Researcher: The target is a DUF4440 domain-containing protein from Chloroflexota, and the site mixes charged side chains with glycine-rich loops. How does an antibody Fv satisfy those charges while fitting against so much bare backbone?

The target sequence: MPPSPAFGGDHAEAARRGQRGDPMSNATPSDTMRAYAQATLAVDTAAIKAITTDGFTYTHSSALRETQQQLMDAFAGGRRYTGWEIQELAEQSYPGCTIVTGAAALGVKRADGPGVLNIKFTATMVPAAAGGWQLAALHTTRIPD

The starting Fv: VH: QVQLVQSGAEVKKPGASVKVSCKASGYDFLFYYNHWVRQAPGQGLEYMGWIDNYSGETNYAQKFQGRVTMTRDTSISTVYMEVRRLRSDDTAVYYCATGNDIPDVWGQGTLVTVSS VL: DIVMTQSPSSLSASVGDRVTITCRASQNIRNFLHWYQHEPGKAPKLLIYAANKLKGGVTSRFSGSGSGTDFTLTISTLQPEDFATYYCLQDLYSPGTFGGGTKVDIK

Here is the predicted structure of the unmutated complex.
Amino acid sequence: MPPSPAFGGDHAEAARRGQRGDPMSNATPSDTMRAYAQATLAVDTAAIKAITTDGFTYTHSSALRETQQQLMDAFAGGRRYTGWEIQELAEQSYPGCTIVTGAAALGVKRADGPGVLNIKFTATMVPAAAGGWQLAALHTTRIPD
Amino acid sequence: QVQLVQSGAEVKKPGASVKVSCKASGYDFLFYYNHWVRQAPGQGLEYMGWIDNYSGETNYAQKFQGRVTMTRDTSISTVYMEVRRLRSDDTAVYYCATGNDIPDVWGQGTLVTVSS
Amino acid sequence: DIVMTQSPSSLSASVGDRVTITCRASQNIRNFLHWYQHEPGKAPKLLIYAANKLKGGVTSRFSGSGSGTDFTLTISTLQPEDFATYYCLQDLYSPGTFGGGTKVDIK
Repeated sequence: MPPSPAFGGDHAEAARRGQRGDPMSNATPSDTMRAYAQATLAVDTAAIKAITTDGFTYTHSSALRETQQQLMDAFAGGRRYTGWEIQELAEQSYPGCTIVTGAAALGVKRADGPGVLNIKFTATMVPAAAGGWQLAALHTTRIPD
Repeated sequence: QVQLVQSGAEVKKPGASVKVSCKASGYDFLFYYNHWVRQAPGQGLEYMGWIDNYSGETNYAQKFQGRVTMTRDTSISTVYMEVRRLRSDDTAVYYCATGNDIPDVWGQGTLVTVSS
Repeated sequence: DIVMTQSPSSLSASVGDRVTITCRASQNIRNFLHWYQHEPGKAPKLLIYAANKLKGGVTSRFSGSGSGTDFTLTISTLQPEDFATYYCLQDLYSPGTFGGGTKVDIK
């Protein structure tokens, strides 16, 4: 199976950076996870880099683990998700980080068109220096059929 | 620098098999797929299938299902593509390429000639 | 069975011309459409991915547009090195399907 392909989205949009007089307008950890999903659907490597930490790792449900640079290289090399439909999100806050757990339907490509790979995930969110949150780690596990 | 070097040209009779190799260098082999594409004389590019270098999973175009096998040897960063029960219309230049969901960096091509 | 139809199958143009090549998919492929250049005697080269994203290292004379079923590759100012055959590729229906190609020849 190719690495986690994504669904295309009609409403995909890069996360807007706040530069005007709204200093308290920060994404929540859950919003950051949604922004990550949208950035991957849009193949927006600049947004992916901004949303993730330099030490970010992504562990695929196949157990392949990518660094931030390997992930960005994968998108530059043609990786495309047909969907990343978040179905569950829960936050658990601690000093210095928030754990976001959830479930998602990832779009995969098949001979008869887009299909679905169901996963559960754990995402580690840390405060960003400029305000808001960044994704420090994302780990996915396949939900059996 | 990313590089794919394919094995040399082959001449085969109908009914035989051919196995083309593709050795990769200059990148993290396990983090990418390998793709196979052919071009028959006077024809366009025809997509054959891909292999996930990490897991070994394959996906073949329907036309080639049952006749093509793609494998890899991760210890030497090499992928292989075998076509069995060759016919004269399998005469083509066979390309390997690396990338993720689509071919990105291509090998030099391998001419396979099938003639009776 | 997705069919990718390119137009024209060939064209003649001069250095400096603006060249437009189209690709039509038999089914909606969203933006899962990519463009390749193939010069005789060389390996194919990826130019545009995801309909309109320029591959790193590719000259900005190339641009892509479209979504759904109708896509366009544009060469803004044709150069001598651009005389080649151009192919579209869809990959929403895996493993993928090339169009028939468009040969760009010198006039």

Modeller: Every structure and outcome here is computed, with each change judged from a predicted interface rather than measured. Numbering runs sequentially along each chain. H: and L: mark the binder's heavy and light chains, and unprefixed residues belong to the target.

Researcher: What do H:D28T and H:F31M, both in CDR-H1, do to the starting design?

Modeller: Computed binding goes down sharply. In the start, H:Asp28 hydrogen-bonds to Gln70, while H:Phe31 lies against Leu64, Arg65, Glu66 and Gln70. Threonine drops the charge and methionine gives up a flat ring. Either could matter, but the mutant has no reliable pose to inspect.

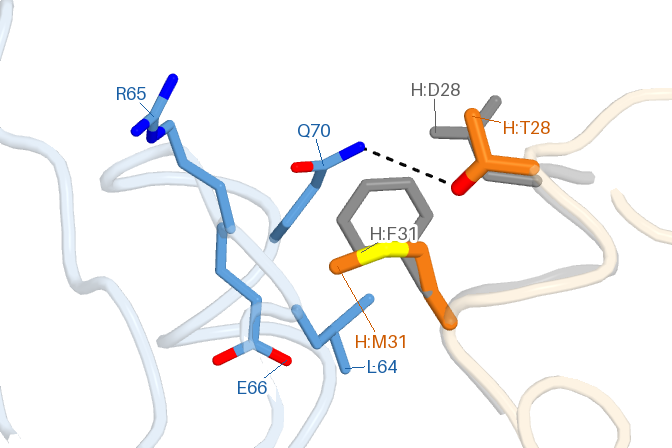
H:F31M and H:D28T beside Leu64, Arg65, Glu66 and Gln70, with old side chains gray, new ones orange and target residues blue. In every panel, a dashed line is a polar contact in that particular model; the description keeps to bonds found in a majority of the models.

Researcher: What about H:D52Y with H:E57Y in CDR-H2?

Modeller: That is a large predicted loss. Neither acid touches the target steadily, and the mutant finds no convincing placement, so contacts don't explain it. Two bulky rings may disturb the loop.

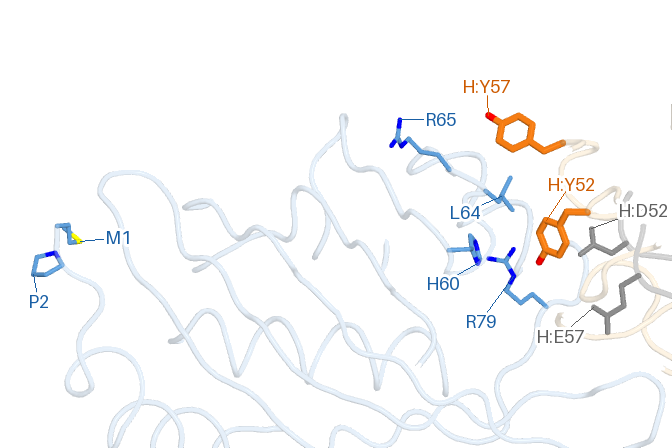
H:D52Y and H:E57Y, shown with His60, Leu64, Arg65 and Arg79.

Researcher: And L:R30S with L:S94G in the light chain?

Modeller: The pair is predicted to weaken binding. L:Arg30 hydrogen-bonds to the Thr82 backbone, which the shorter serine no longer reaches. In CDR-L3, L:Ser94 rests on Lys109 and Arg110 and bonds backbone to backbone with Arg110, whereas glycine only grazes Ala111 and Gly113, perhaps because the loop loosens. Two hydrogen bonds to Arg80 also vanish, and new heavy-chain contacts apparently fail to compensate.

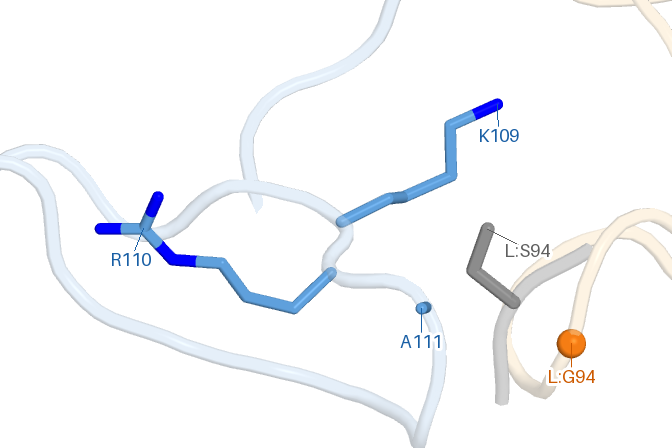
L:S94G beside Lys109, Arg110 and Ala111.

Researcher: How does H:F31W fare with H:W50H?

Modeller: Computed binding falls steeply, and no pose is trustworthy. Tryptophan may be too large for the place H:Phe31 fills by Leu64 and Gln70. H:Trp50 has no steady target contact but could support the binding loops, so either substitution may be responsible.

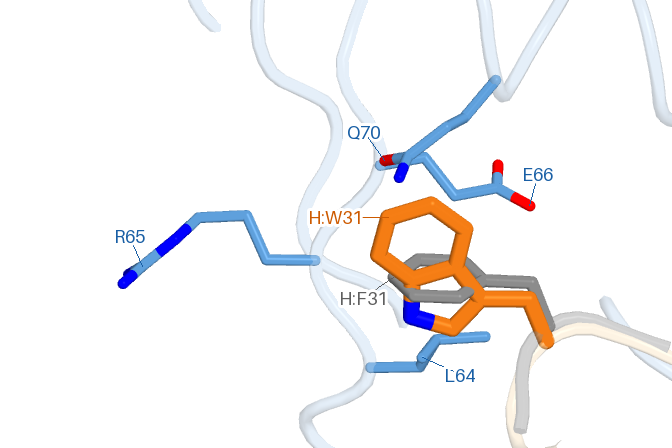
H:F31W laid onto the earlier pose, with Leu64, Arg65, Glu66 and Gln70.

Researcher: What happens with H:Y33T and L:Y93K?

Modeller: They are predicted to weaken binding greatly, leaving the placement uncertain. L:Tyr93 covers Asp112 and Gly113, and a flexible lysine may replace that ring poorly despite the nearby acid. H:Tyr33 makes no lasting target contact, so any role it has is probably indirect.

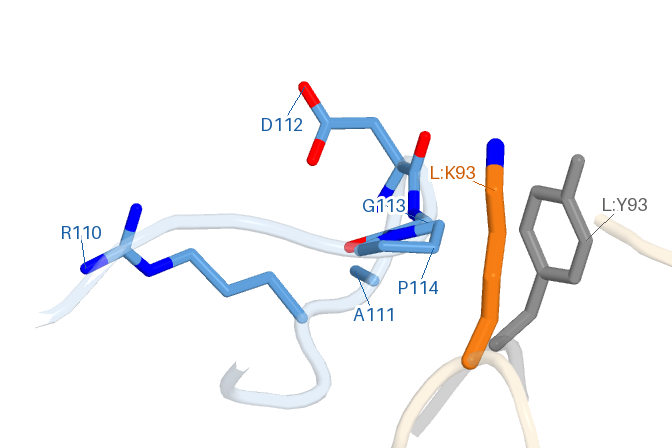
L:Y93K laid onto the earlier pose, along the target from Arg110 to Pro114.

Researcher: What about H:Y32F together with H:I102Y?

Modeller: Computed binding goes up, and this mutant becomes the running best. H:Tyr32 only brushes Asp73, but phenylalanine, lacking the hydroxyl, packs against it. In CDR-H3, H:Tyr102 sits on Gly78 as isoleucine does, and a flat ring may suit that exposed backbone. The pose shifts too: L:Ser94 gains a backbone hydrogen bond with Ala111, while H:Asn100 stops packing on Ala74. Neither substitution can take sole credit.

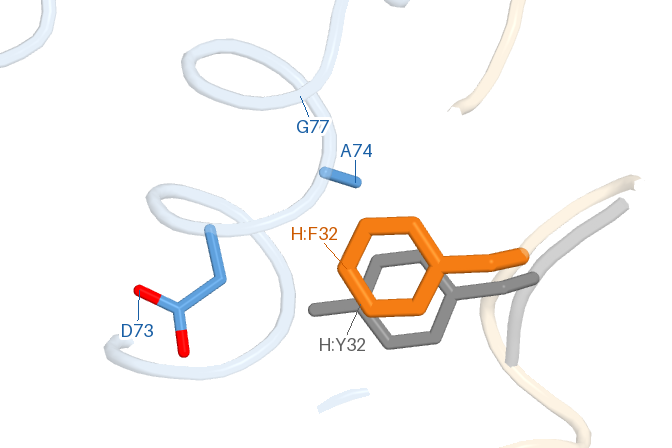
H:Y32F beside Asp73, Ala74 and Gly77.

Researcher: On that background, what do H:D28Q and H:D101A do?

Modeller: They bring a large predicted loss, with no dependable pose. H:Asp101 packs against Gly78 and Arg79, hydrogen-bonds to the Arg80 backbone and forms a salt bridge with Lys109. Alanine can supply neither polar interaction, a plausible cause, although the H:Asp28 bond to Gln70 is also at stake.

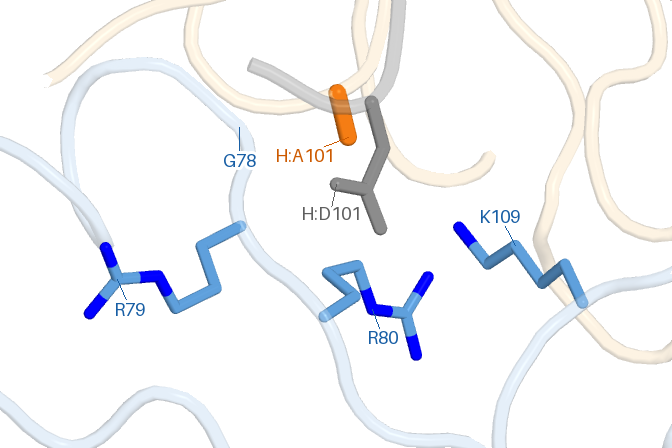
H:D101A laid onto the earlier pose, with Gly78, Arg79, Arg80 and Lys109.

Researcher: And H:D101S with L:S94P?

Modeller: Computed binding drops far below the running best, and the pose is unresolved. Serine cannot balance the charge of Lys109. Proline restricts the backbone and lacks an amide hydrogen, which could disrupt the bonds L:Ser94 makes with Arg110 and Ala111.

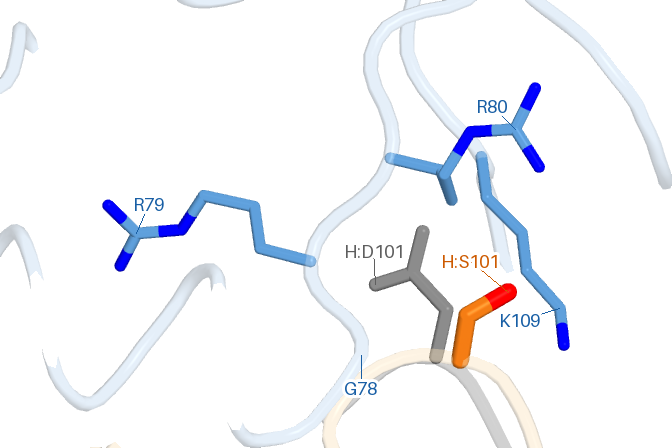
H:D101S with Gly78, Arg79, Arg80 and Lys109.

Researcher: How about H:F31H and H:Y54F?

Modeller: The pair is predicted to strengthen binding and is carried forward in the running best. H:His31 keeps the ring packing on Leu64, Glu66 and Gln70 and adds hydrogen bonds to the latter two. A similarly sized ring with polar nitrogens seems well matched to these neighbours. In CDR-H2, H:Phe54 loses the tyrosine's hydrogen bond to the Ser62 backbone but still covers Ser62, Ala63 and Leu64. The histidine is an appealing explanation, though its effect isn't isolated.

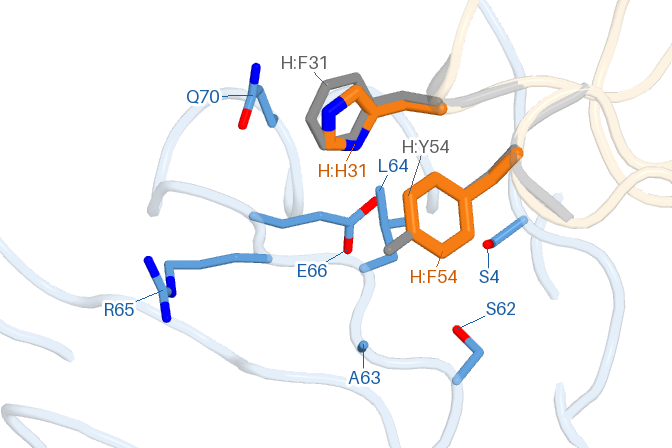
H:F31H and H:Y54F, with the old binder laid onto the new pose beside Ser62, Ala63, Leu64, Glu66 and Gln70.

Researcher: What comes of H:H31F with L:F32L?

Modeller: A large predicted loss, without a credible pose. Phenylalanine cannot make the histidine's hydrogen bonds, but earlier designs dock with it. That casts suspicion on CDR-L1, where L:Phe32 spreads across Arg80, Thr82 and Lys109. Leucine offers those long, positive side chains no aromatic face.

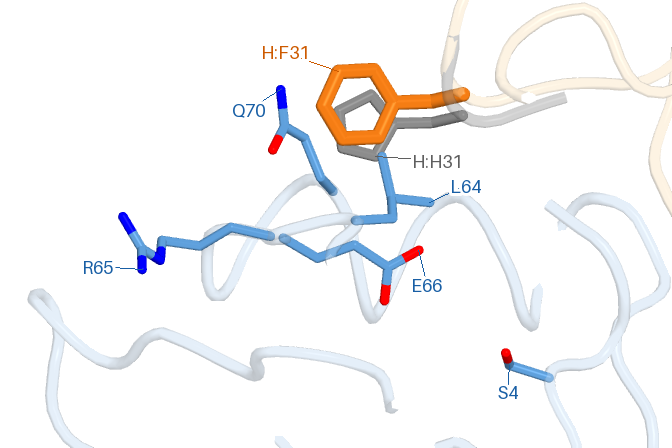
H:H31F beside Leu64, Arg65, Glu66 and Gln70.

Researcher: And H:D28N with H:Y102D?

Modeller: Computed binding goes down heavily, and the Fv has no clear placement. H:Asp28 now scarcely meets Gln70, so little direct contact is at risk there. Aspartate at H:102 puts a charge where isoleucine and tyrosine both cover Gly78, and burying it may be costly.

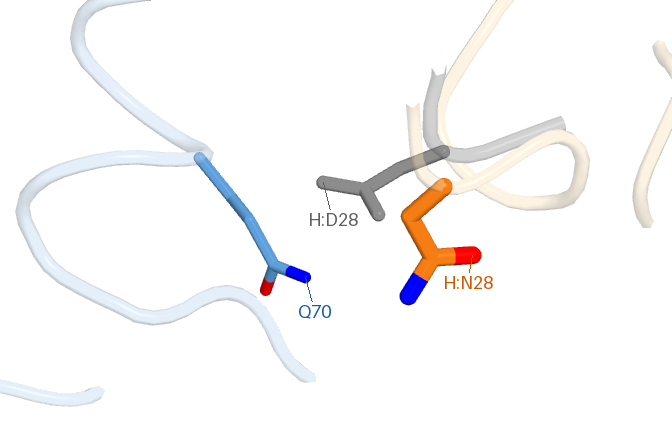
H:D28N beside Gln70.

Researcher: What do H:E57D and H:N100E do?

Modeller: They are predicted to weaken binding severely, and no pose is convincing. H:Asn100 hydrogen-bonds to the Ala74 backbone, bonds backbone to backbone with Gly77, and packs on Gly78 and Arg79. Glutamate is longer and cannot donate a side-chain hydrogen bond, so it may fit this helix end badly. H:Glu57 has no steady contact to lose.

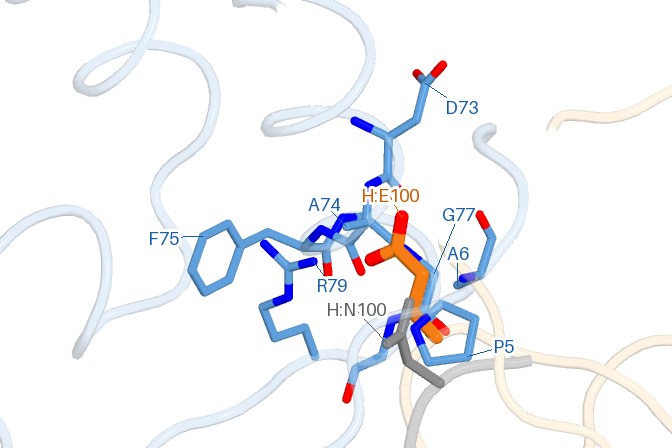
H:N100E laid onto the earlier pose, with Ala74, Gly77, Gly78 and Arg79.

Researcher: What about H:D28T with L:F32L?

Modeller: The predicted loss is large, again with no reliable pose. Since H:Asp28 hardly touches Gln70, removing the ring from Arg80, Thr82 and Lys109 is the more direct explanation. Still, each substitution also appears in another losing pair, and neither is tested alone.

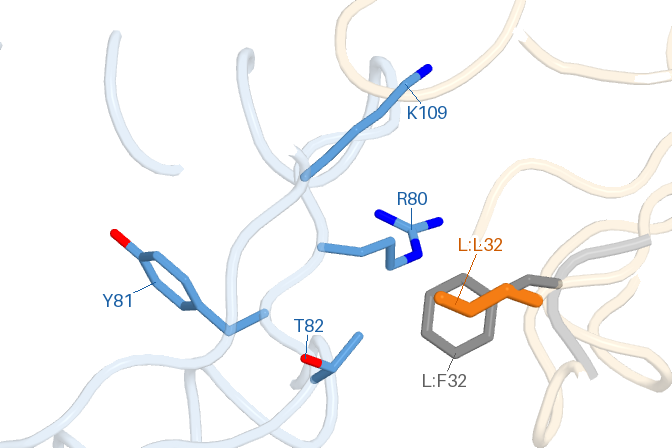
L:F32L with Arg80, Tyr81, Thr82 and Lys109.

Researcher: And H:N100W with L:N31Q?

Modeller: Computed binding goes down a long way. The pose shifts, and tryptophan keeps the contacts with Gly77, Gly78 and Arg79 but loses the hydrogen bond to Ala74. L:Asn31 hydrogen-bonds to Arg80, whereas the longer glutamine makes no steady contact. Both positions seem to depend on a short amide's reach.

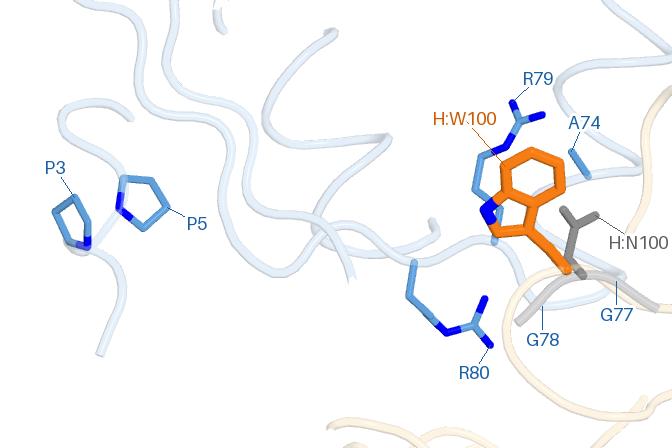
H:N100W with Ala74, Gly77, Gly78, Arg79 and Arg80.

Researcher: Which design comes out best overall?

Modeller: The one carrying H:Y32F, H:I102Y, H:F31H and H:Y54F. Its modelled interface is confident, and its computed binding exceeds the start's.

Its sequence: VH: QVQLVQSGAEVKKPGASVKVSCKASGYDFLHFYNHWVRQAPGQGLEYMGWIDNFSGETNYAQKFQGRVTMTRDTSISTVYMEVRRLRSDDTAVYYCATGNDYPDVWGQGTLVTVSS VL: DIVMTQSPSSLSASVGDRVTITCRASQNIRNFLHWYQHEPGKAPKLLIYAANKLKGGVTSRFSGSGSGTDFTLTISTLQPEDFATYYCLQDLYSPGTFGGGTKVDIK

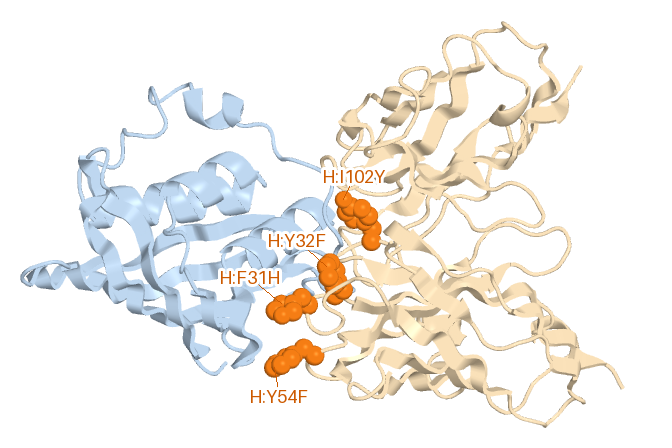
The final complex, with the target pale blue, the binder pale orange and side chains that differ from the start as orange spheres.

Researcher: So what does this target want from a binder?

Modeller: The predictions favor acids at H:101 and L:91 to pair with Lys109, and asparagines at H:100 and L:31 for Ala74 and Arg80. They favor rings across the flatter patches: a polar histidine at H:31 by Glu66 and Gln70, phenylalanines at H:54 and L:32, and tyrosines at H:102 and L:93. L:Arg30 and L:Ser94 supply hydrogen bonds to target backbone.

Because the substitutions come in pairs, each position's preference remains an inference. The predictions argue against neutralizing H:Asp101, enlarging the two asparagines, trading contact rings for aliphatic or charged side chains, putting glycine or proline at L:94, and assuming that residues without target contacts are free to change.